Scientist: What is the target, and where is its site?

Colleague: It is an Actinomycetota protein containing a mycothiol-dependent maleylpyruvate isomerase metal-binding domain. The site spans helices and neighbouring loops. All structures and binding effects here come from computation, not measurement.

Scientist: The target sequence is: MTGDGDLQWAVANEFSALADLLDGISDAEWDTPSLCEGWRIREVVAHVTMAARYPEDQFMARLRECAFDFTRLSNEIARSDAELATAELVANLRSDIMRRWTPPGGGYHGALNHVVIHGLDATVPLGVSGRVPEETMRVVLNDLTAGGGHSNFGIDIEGRGLRATDLEWSYGSGAELRGTGEDLALMICGRTLPAGRVEGEPL

The starting nanobody, numbered sequentially rather than by an antibody scheme, is: QVQLQESGGGLVQAGGSLRLSCAASGSISSYYVLGWYRQAPGKQREFVAISLSGDTEYAGSVKGRFTISRDNAKNTVYLQMNSLEPEDTAVYYCNVINMIGDYWGQGTQVTVSA

Here is the predicted structure of the unmutated complex.
């Protein structure tokens, strides 16, 4: 998976798969706490689909109103738009906008990492695992580890080995952490997982 | 993933000038909000300058002395700092915002001696 066409297809596939899964859950399940602290599944979906509702110029105007505090604005939008009907949130996941969307400066790698990680934030609390295709998971893991020992999420993996147990992928050397590709990606992104999901000396 | 690297900091006498640069690993097209912030010892990080699509905004304490600019072809943002005062002493941080996150450089030290 190396070209923009292949990556764009993977992004579209992840949004579609997430929409199909969430279209089948109950309203009560939409209220399940996600792996993002303070957010239910409905907030995560509202957040990951934000580009479907806010053209970039409207988002930038809102950001200016928040004194360029991205975390504050992101939380405000997630909380307010989580009150949209679940059918509308699912429709946003299926939109043509999200299928072709890239974050400024991030390209399809940025879009893919974004939908995969936030998808897991929603689906892991529902007990779903092994959902992300192996090749997609490999791309995401490679992207998350491309910066070496110091991650963008404040998680330091320098001097540690990582090994996926459910696909052919490994990183680094030293004391090894082992888990599914999904769990390793969530760990690298600073999510708290149930005990025992990742084996080895904790980071 | 956006990686940011600041440079151009250093020691300068009051009244002097410095130009800070921030190189981005990805595109900083007109959709990025690019900013400079600073943090003096024992203080909270504070806003200095923002650049977005031809608009600029400055903190009152630096207006008229500092100029933010960008070169989209080089994926670089600049902060020209003139008429520096000891109160400008701080670590200066580059910041970029897109719709999935905000990103910060590691900072560059600016020290203005009396």

Binder Ser27 in CDR1 grazes target Gly105, and Ile97 in CDR3 contacts target Leu63, Phe68 and Phe70. Suppose S27L/I97V were present. Would predicted binding be poorer?

Colleague: Yes, poorer. In a different pose, Leu27 meets target Asp143 and Ala146, while Val97 keeps only Phe70. The shorter side chain may cover too little hydrophobic surface. The start remains our template, which only an improvement replaces.

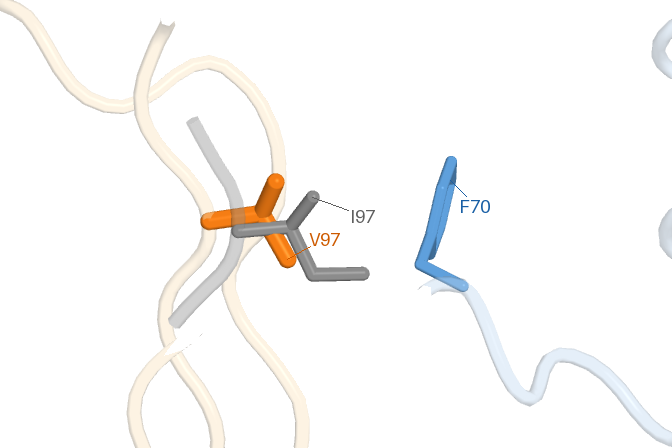
I97V by target Phe70, the old binder overlaid on the new pose, with the old side chain gray, the new orange and the target blue. Only one of the repeated predictions is pictured each time, with dashes for its possible hydrogen bonds; some don't hold up in repeat predictions, and the text doesn't count them.

Scientist: Binder Asn98 in CDR3 hydrogen-bonds to target Pro104's backbone. Does N98M reduce the predicted hold?

Colleague: Yes, greatly. No reliable pose emerges, so blaming the lost hydrogen bond is only a guess.

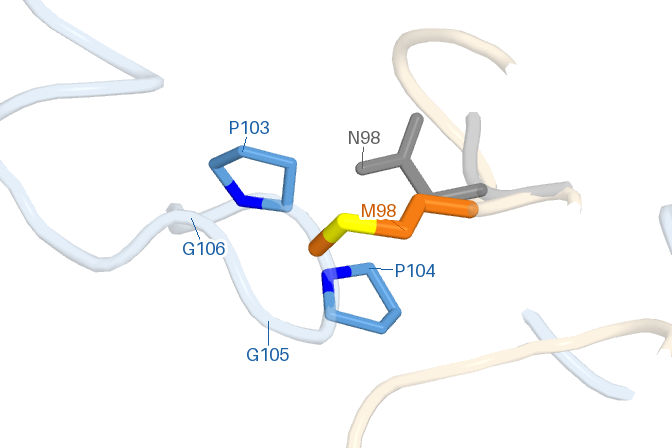
N98M overlaid on the earlier pose, near target Pro104 and Gly105.

Scientist: Binder Ile50 in CDR2 touches target Phe68. Does I50F/N98L, also replacing that asparagine, weaken or strengthen binding?

Colleague: It weakens predicted binding. The pose is again uncertain, leaving no contacts to explain why.

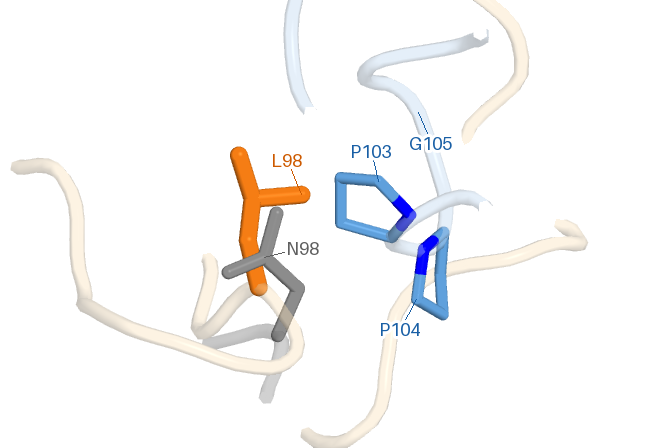
N98L overlaid on the earlier pose, near target Pro104.

Scientist: Binder Leu52 contacts target Met60, Arg64 and Phe68, and binder Gly101 grazes Phe70. Suppose we had L52W/N98F/G101L. Would it bind more poorly?

Colleague: Yes, by prediction, and without a dependable pose. The added bulk may be hard to accommodate.

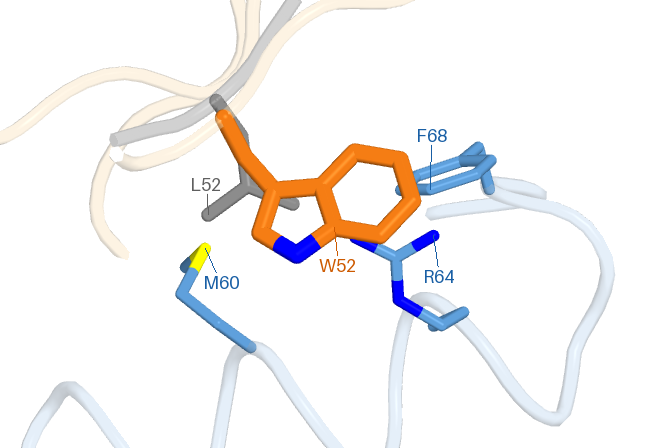
L52W overlaid on the earlier pose, near target Met60, Arg64 and Phe68.

Scientist: Binder Ser53 has no stable contact, while Ile100 meets target Trp101, Pro103, Gly110 and His114. Does S53R/N98M/I100V loosen the hold?

Colleague: No, the predicted hold becomes firmer, making this the template. Met98 lies against target Gly105, Val100 keeps all those partners except Gly110, and Arg53 has no steady partner. Binder framework residues Tyr37 and Phe47 gain contacts with target Phe68 and Ala67, though binder Asp55 loses its salt bridge to Arg64. N98M alone is harmful, so its effect apparently depends on its companions.

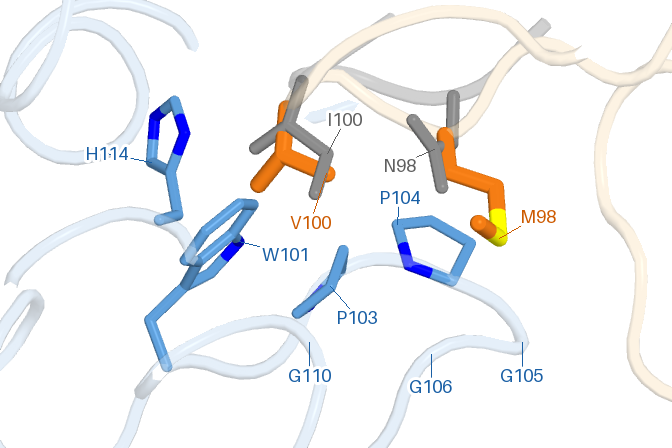
I100V and N98M near target Trp101, Gly105 and His114.

Scientist: Binder Ile50 still touches target Phe68, while Leu52 now only skims target Met60, Arg64 and Phe68. Does I50Y/L52Y weaken or strengthen binding?

Colleague: It sharply weakens modelled binding. The tyrosines meet target Phe68 and Met60, but binder Phe47 loses Ala67. Larger rings may crowd this patch.

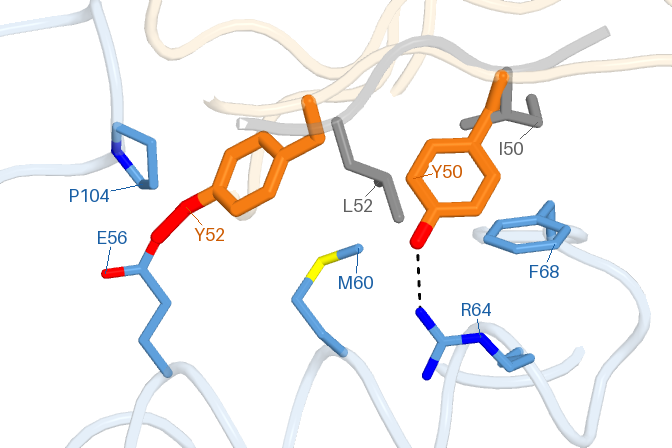
L52Y and I50Y near target Met60, Arg64 and Phe68.

Scientist: Binder Tyr32 in CDR1 contacts target Glu56, Met60 and Pro104, and Asp102 in CDR3 touches target Phe70. Would Y32L/D102Q make a poorer binder?

Colleague: No, a better one by prediction, and the new template. Leu32 adds target Phe59, and Gln102 adds a hydrogen bond to target Thr71. Leucine may fit the hydrophobic surface better, and glutamine reaches farther; either could contribute.

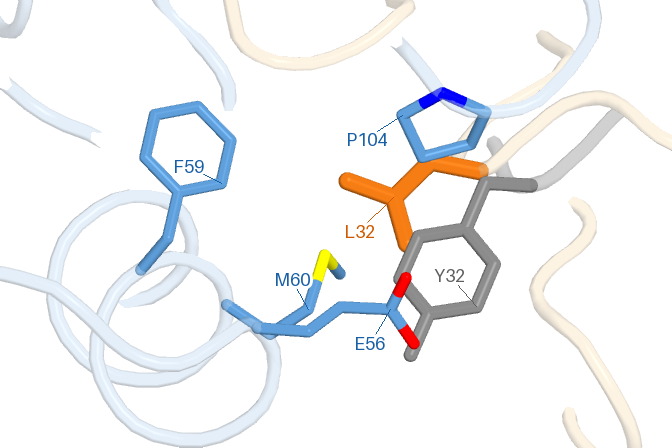
Y32L among target Glu56, Phe59, Met60 and Pro104.

Scientist: Binder Met98 now lines target Pro104, Gly105 and Gly106, and Gln102 has that Thr71 bond. Does M98G/Q102E reduce the hold?

Colleague: Yes, the computed hold drops greatly. Glu102 keeps the bond, but Gly98 hardly reaches the target, and binder Ser30 loses its backbone bond to Gly105. Glycine may slacken CDR3, though the added charge could also matter.

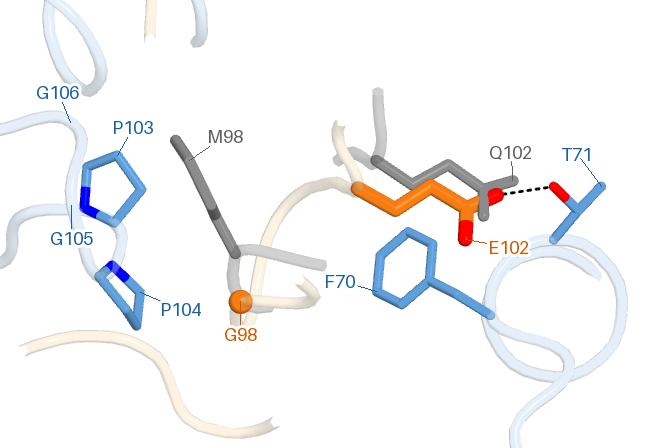
M98G and Q102E near target Phe70, Thr71 and Pro104.

Scientist: Binder Arg53 now forms a salt bridge with target Glu56. Binder Ile97 contacts target Phe59, Leu63 and Phe70, which Gly101 grazes. Does R53Y/I97P/G101Q weaken or strengthen binding?

Colleague: It greatly weakens predicted binding, and the pose shifts. Tyr53 touches target Glu56 without pairing charges, Pro97 keeps only Phe70, and Gln101 makes glancing contacts. Proline may also distort the loop.

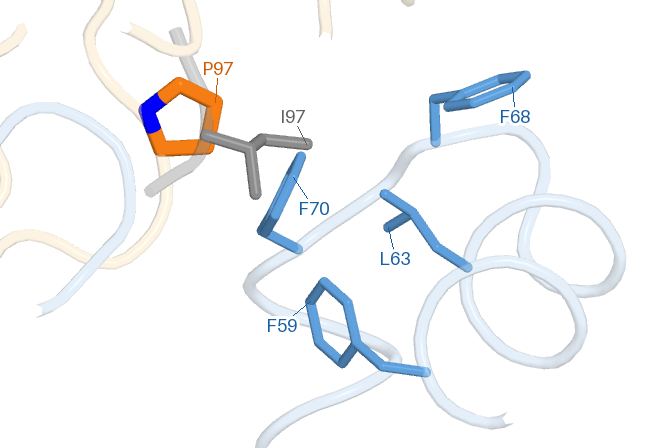
I97P near target Phe59, Leu63 and Phe70.

Scientist: Suppose binder Gly101, hardly touching target Phe70, changed alone. Would G101E make a poorer binder?

Colleague: No, a better one in the prediction, and it becomes the template. Glu101 rests against target His114. Binder Gln1 gains a hydrogen bond to target Leu144's backbone, and binder Gln102's backbone gains one to Asn152. A side chain here probably helps seat CDR3.

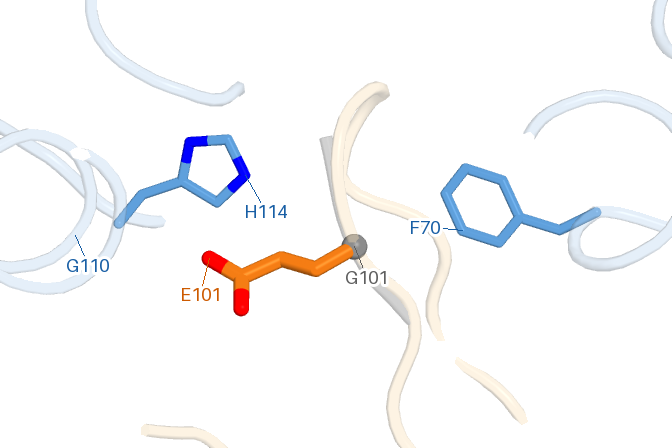
G101E near target Phe70, Gly110 and His114.

Scientist: Binder Tyr31 touches target Gly105. Binder Val100 contacts target Met50, Trp101 and His114, its backbone bonding to His47, while binder Gln102 bonds to Thr71 and Asn152. Does Y31R/V100G/Q102E reduce the hold?

Colleague: Yes, the predicted hold is far weaker. Arg31 gains a salt bridge to target Glu56, but Gly100 makes only faint contact and Glu102 loses both bonds. Those losses probably outweigh the gain.

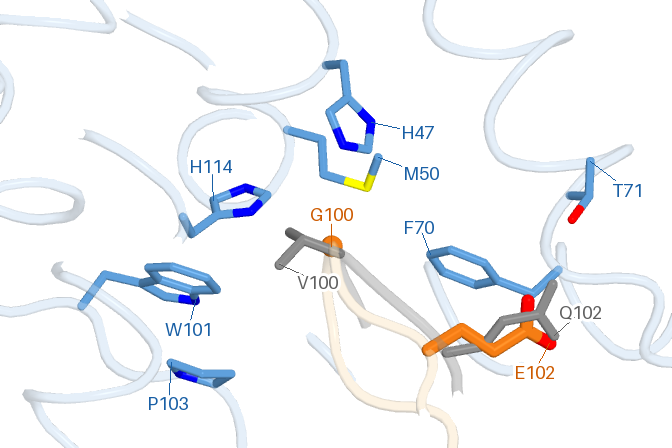
V100G and Q102E near target His47, Met50, Thr71 and Trp101.

Scientist: Binder Leu34 in CDR1 has no lasting target contact. Does L34V weaken or strengthen binding?

Colleague: Neither; predicted binding is about steady, probably because valine also stays off the interface.

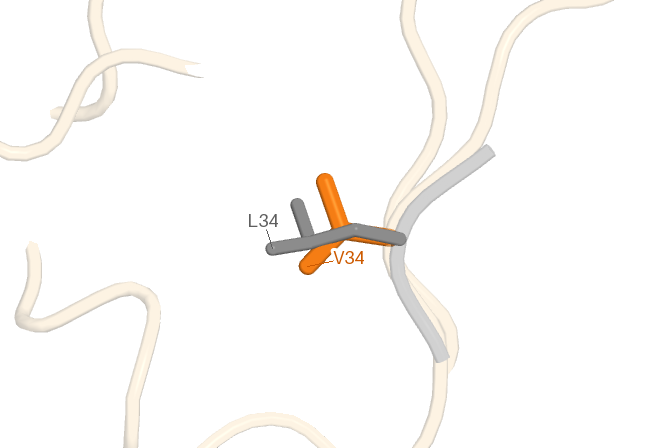
L34V, with no target residue close enough to draw.

Scientist: Binder Glu101 leans on target His114. Suppose E101F were present. Would binding be poorer?

Colleague: No, it is predicted to be about as good. Phe101 adds target Pro103 and Gly110, while binder Gln102 loses its Asn152 bond. Negative charge seems unnecessary here.

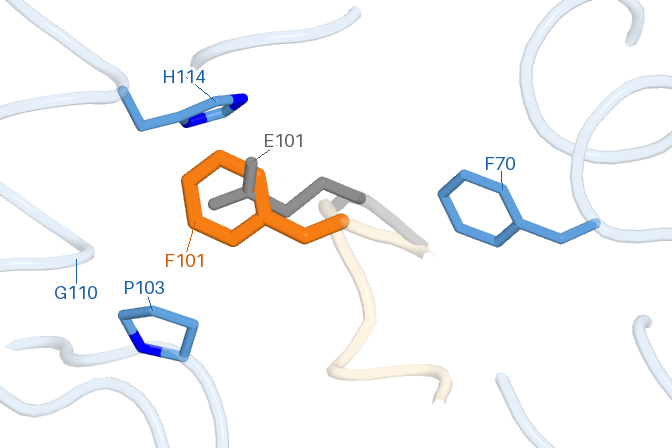
E101F near target Pro103, Gly110 and His114.

Scientist: Binder Tyr31 meets target Gly105, and binder Asp55 lacks a steady partner. Does Y31F/D55E loosen the hold?

Colleague: No, the modelled hold is essentially unaffected. Phe31 keeps Gly105, and Glu55 forms a salt bridge with target Arg64, perhaps too exposed to water to add much.

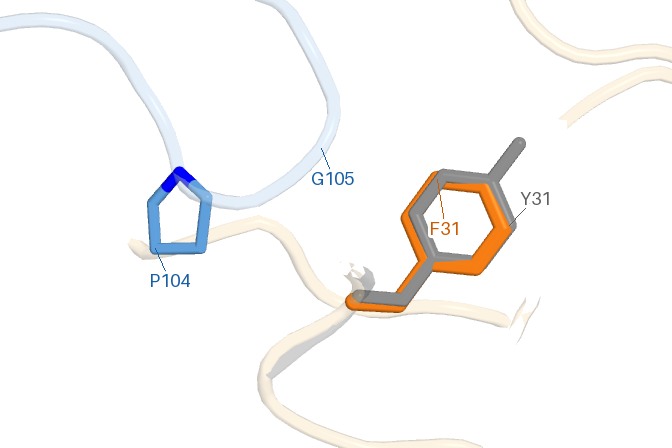
Y31F beside target Pro104 and Gly105.

Scientist: Binder Ile97 contacts target Phe59, Leu63 and Phe70, and binder Met99 nestles among target Met50, Ala51, Tyr54, Phe59 and Trp101. Does I97Y/M99L weaken or strengthen binding?

Colleague: It weakens computed binding severely. Tyr97 loses Leu63, and Leu99 keeps only Phe59. Branched leucine may lack the reach, or tyrosine may displace the loop.

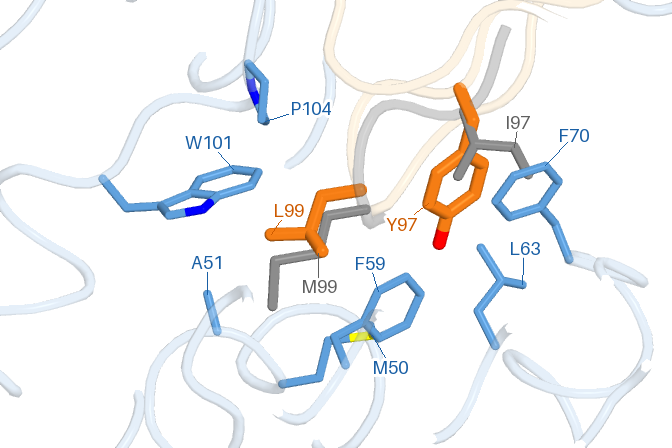
M99L and I97Y near target Met50, Phe59, Leu63 and Trp101.

Scientist: Suppose M99F/E101Y replaced that same methionine and the glutamate against target His114. Would it be a poorer binder?

Colleague: No, about as good by prediction. Phe99 keeps methionine's partners and adds target Glu56 and Pro104, while Tyr101 hydrogen-bonds to the target backbone at Gly110 and His114. Binder Val100 loses Met50 and Gln102 its Asn152 bond, possibly offsetting these gains.

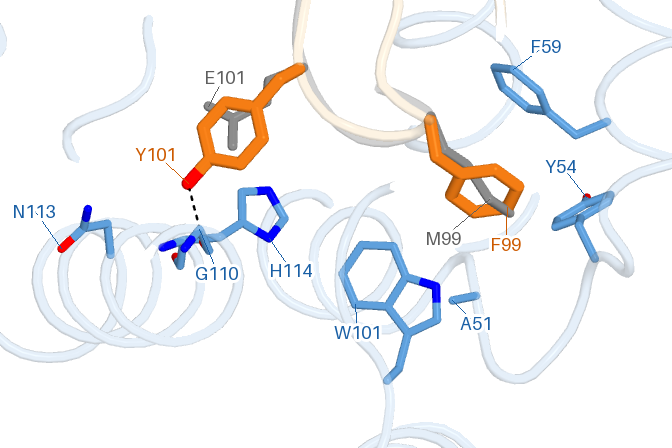
M99F and E101Y near target Tyr54, Phe59, Gly110 and His114.

Scientist: Binder Val33 in CDR1 touches target Met60. Does V33A reduce the hold?

Colleague: No, the predicted hold barely changes. Ala33 loses that contact and some framework packing goes, but binder Leu52 and Asp55 regain target Phe68 and Arg64, perhaps compensating.

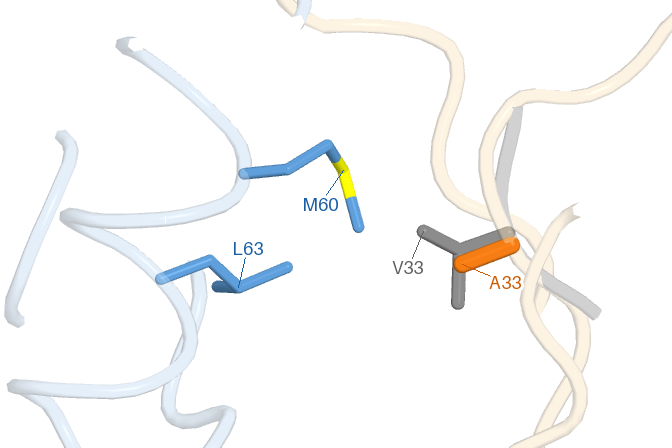
V33A near target Met60 and Leu63.

Scientist: Binder Tyr31 lies against target Gly105. Does Y31F alone weaken or strengthen binding?

Colleague: Neither; computed binding is about level. Phe31 keeps the contact, so the hydroxyl appears dispensable.

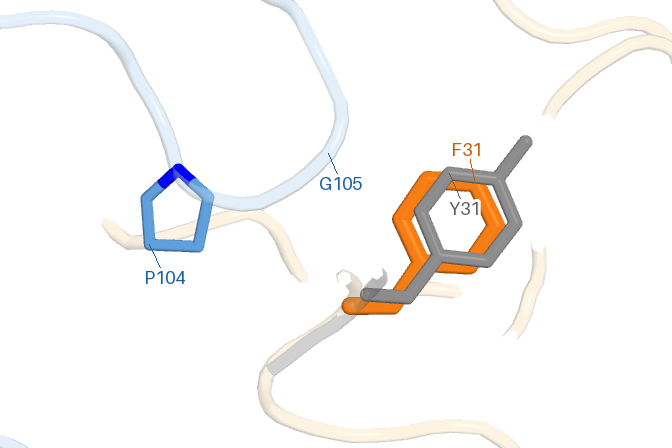
Y31F near target Pro104 and Gly105.

Scientist: Which design is best overall?

Colleague: The template carrying Y32L/S53R/N98M/I100V/G101E/D102Q, predicted to bind far better than the start, with a confidently modelled interface. Its sequence is: QVQLQESGGGLVQAGGSLRLSCAASGSISSYLVLGWYRQAPGKQREFVAISLRGDTEYAGSVKGRFTISRDNAKNTVYLQMNSLEPEDTAVYYCNVIMMVEQYWGQGTQVTVSA

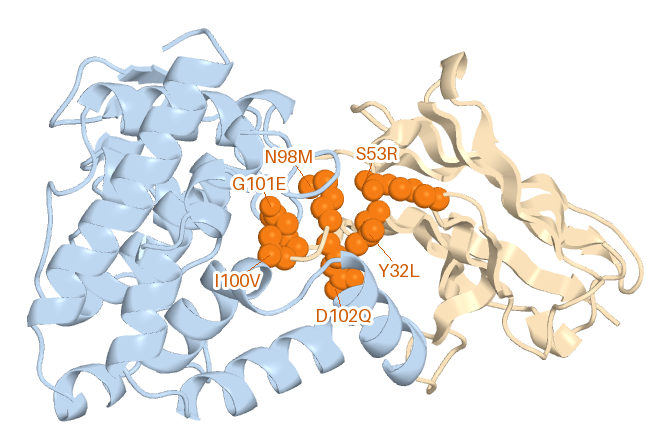
The final complex, with the target pale blue, the binder pale orange and side chains that differ from the start as orange spheres.

Scientist: What does this target want from a binder?

Colleague: The predictions favor a hydrophobic CDR3 core: Ile97 against target Phe59, Leu63 and Phe70, methionine or perhaps phenylalanine at 99 reaching target Met50 and Trp101, and Val100 alongside. Binder position 101 does well with glutamate or an aromatic ring against target His114. Around that core, the favored combination puts Leu32 on target Phe59, Met98 on the target's Pro104 loop, Arg53 by target Glu56 and Gln102 by target Thr71, with the binder's framework helping to cover target Phe68.

They disfavor mutants with glycine at binder position 98 or 100, glutamate at 102, paired tyrosines at 50 and 52, or replacements of Ile97, although each warning comes from combined mutations. An extra salt bridge or aromatic contact does not guarantee better predicted binding, so preserving the core's fit comes first.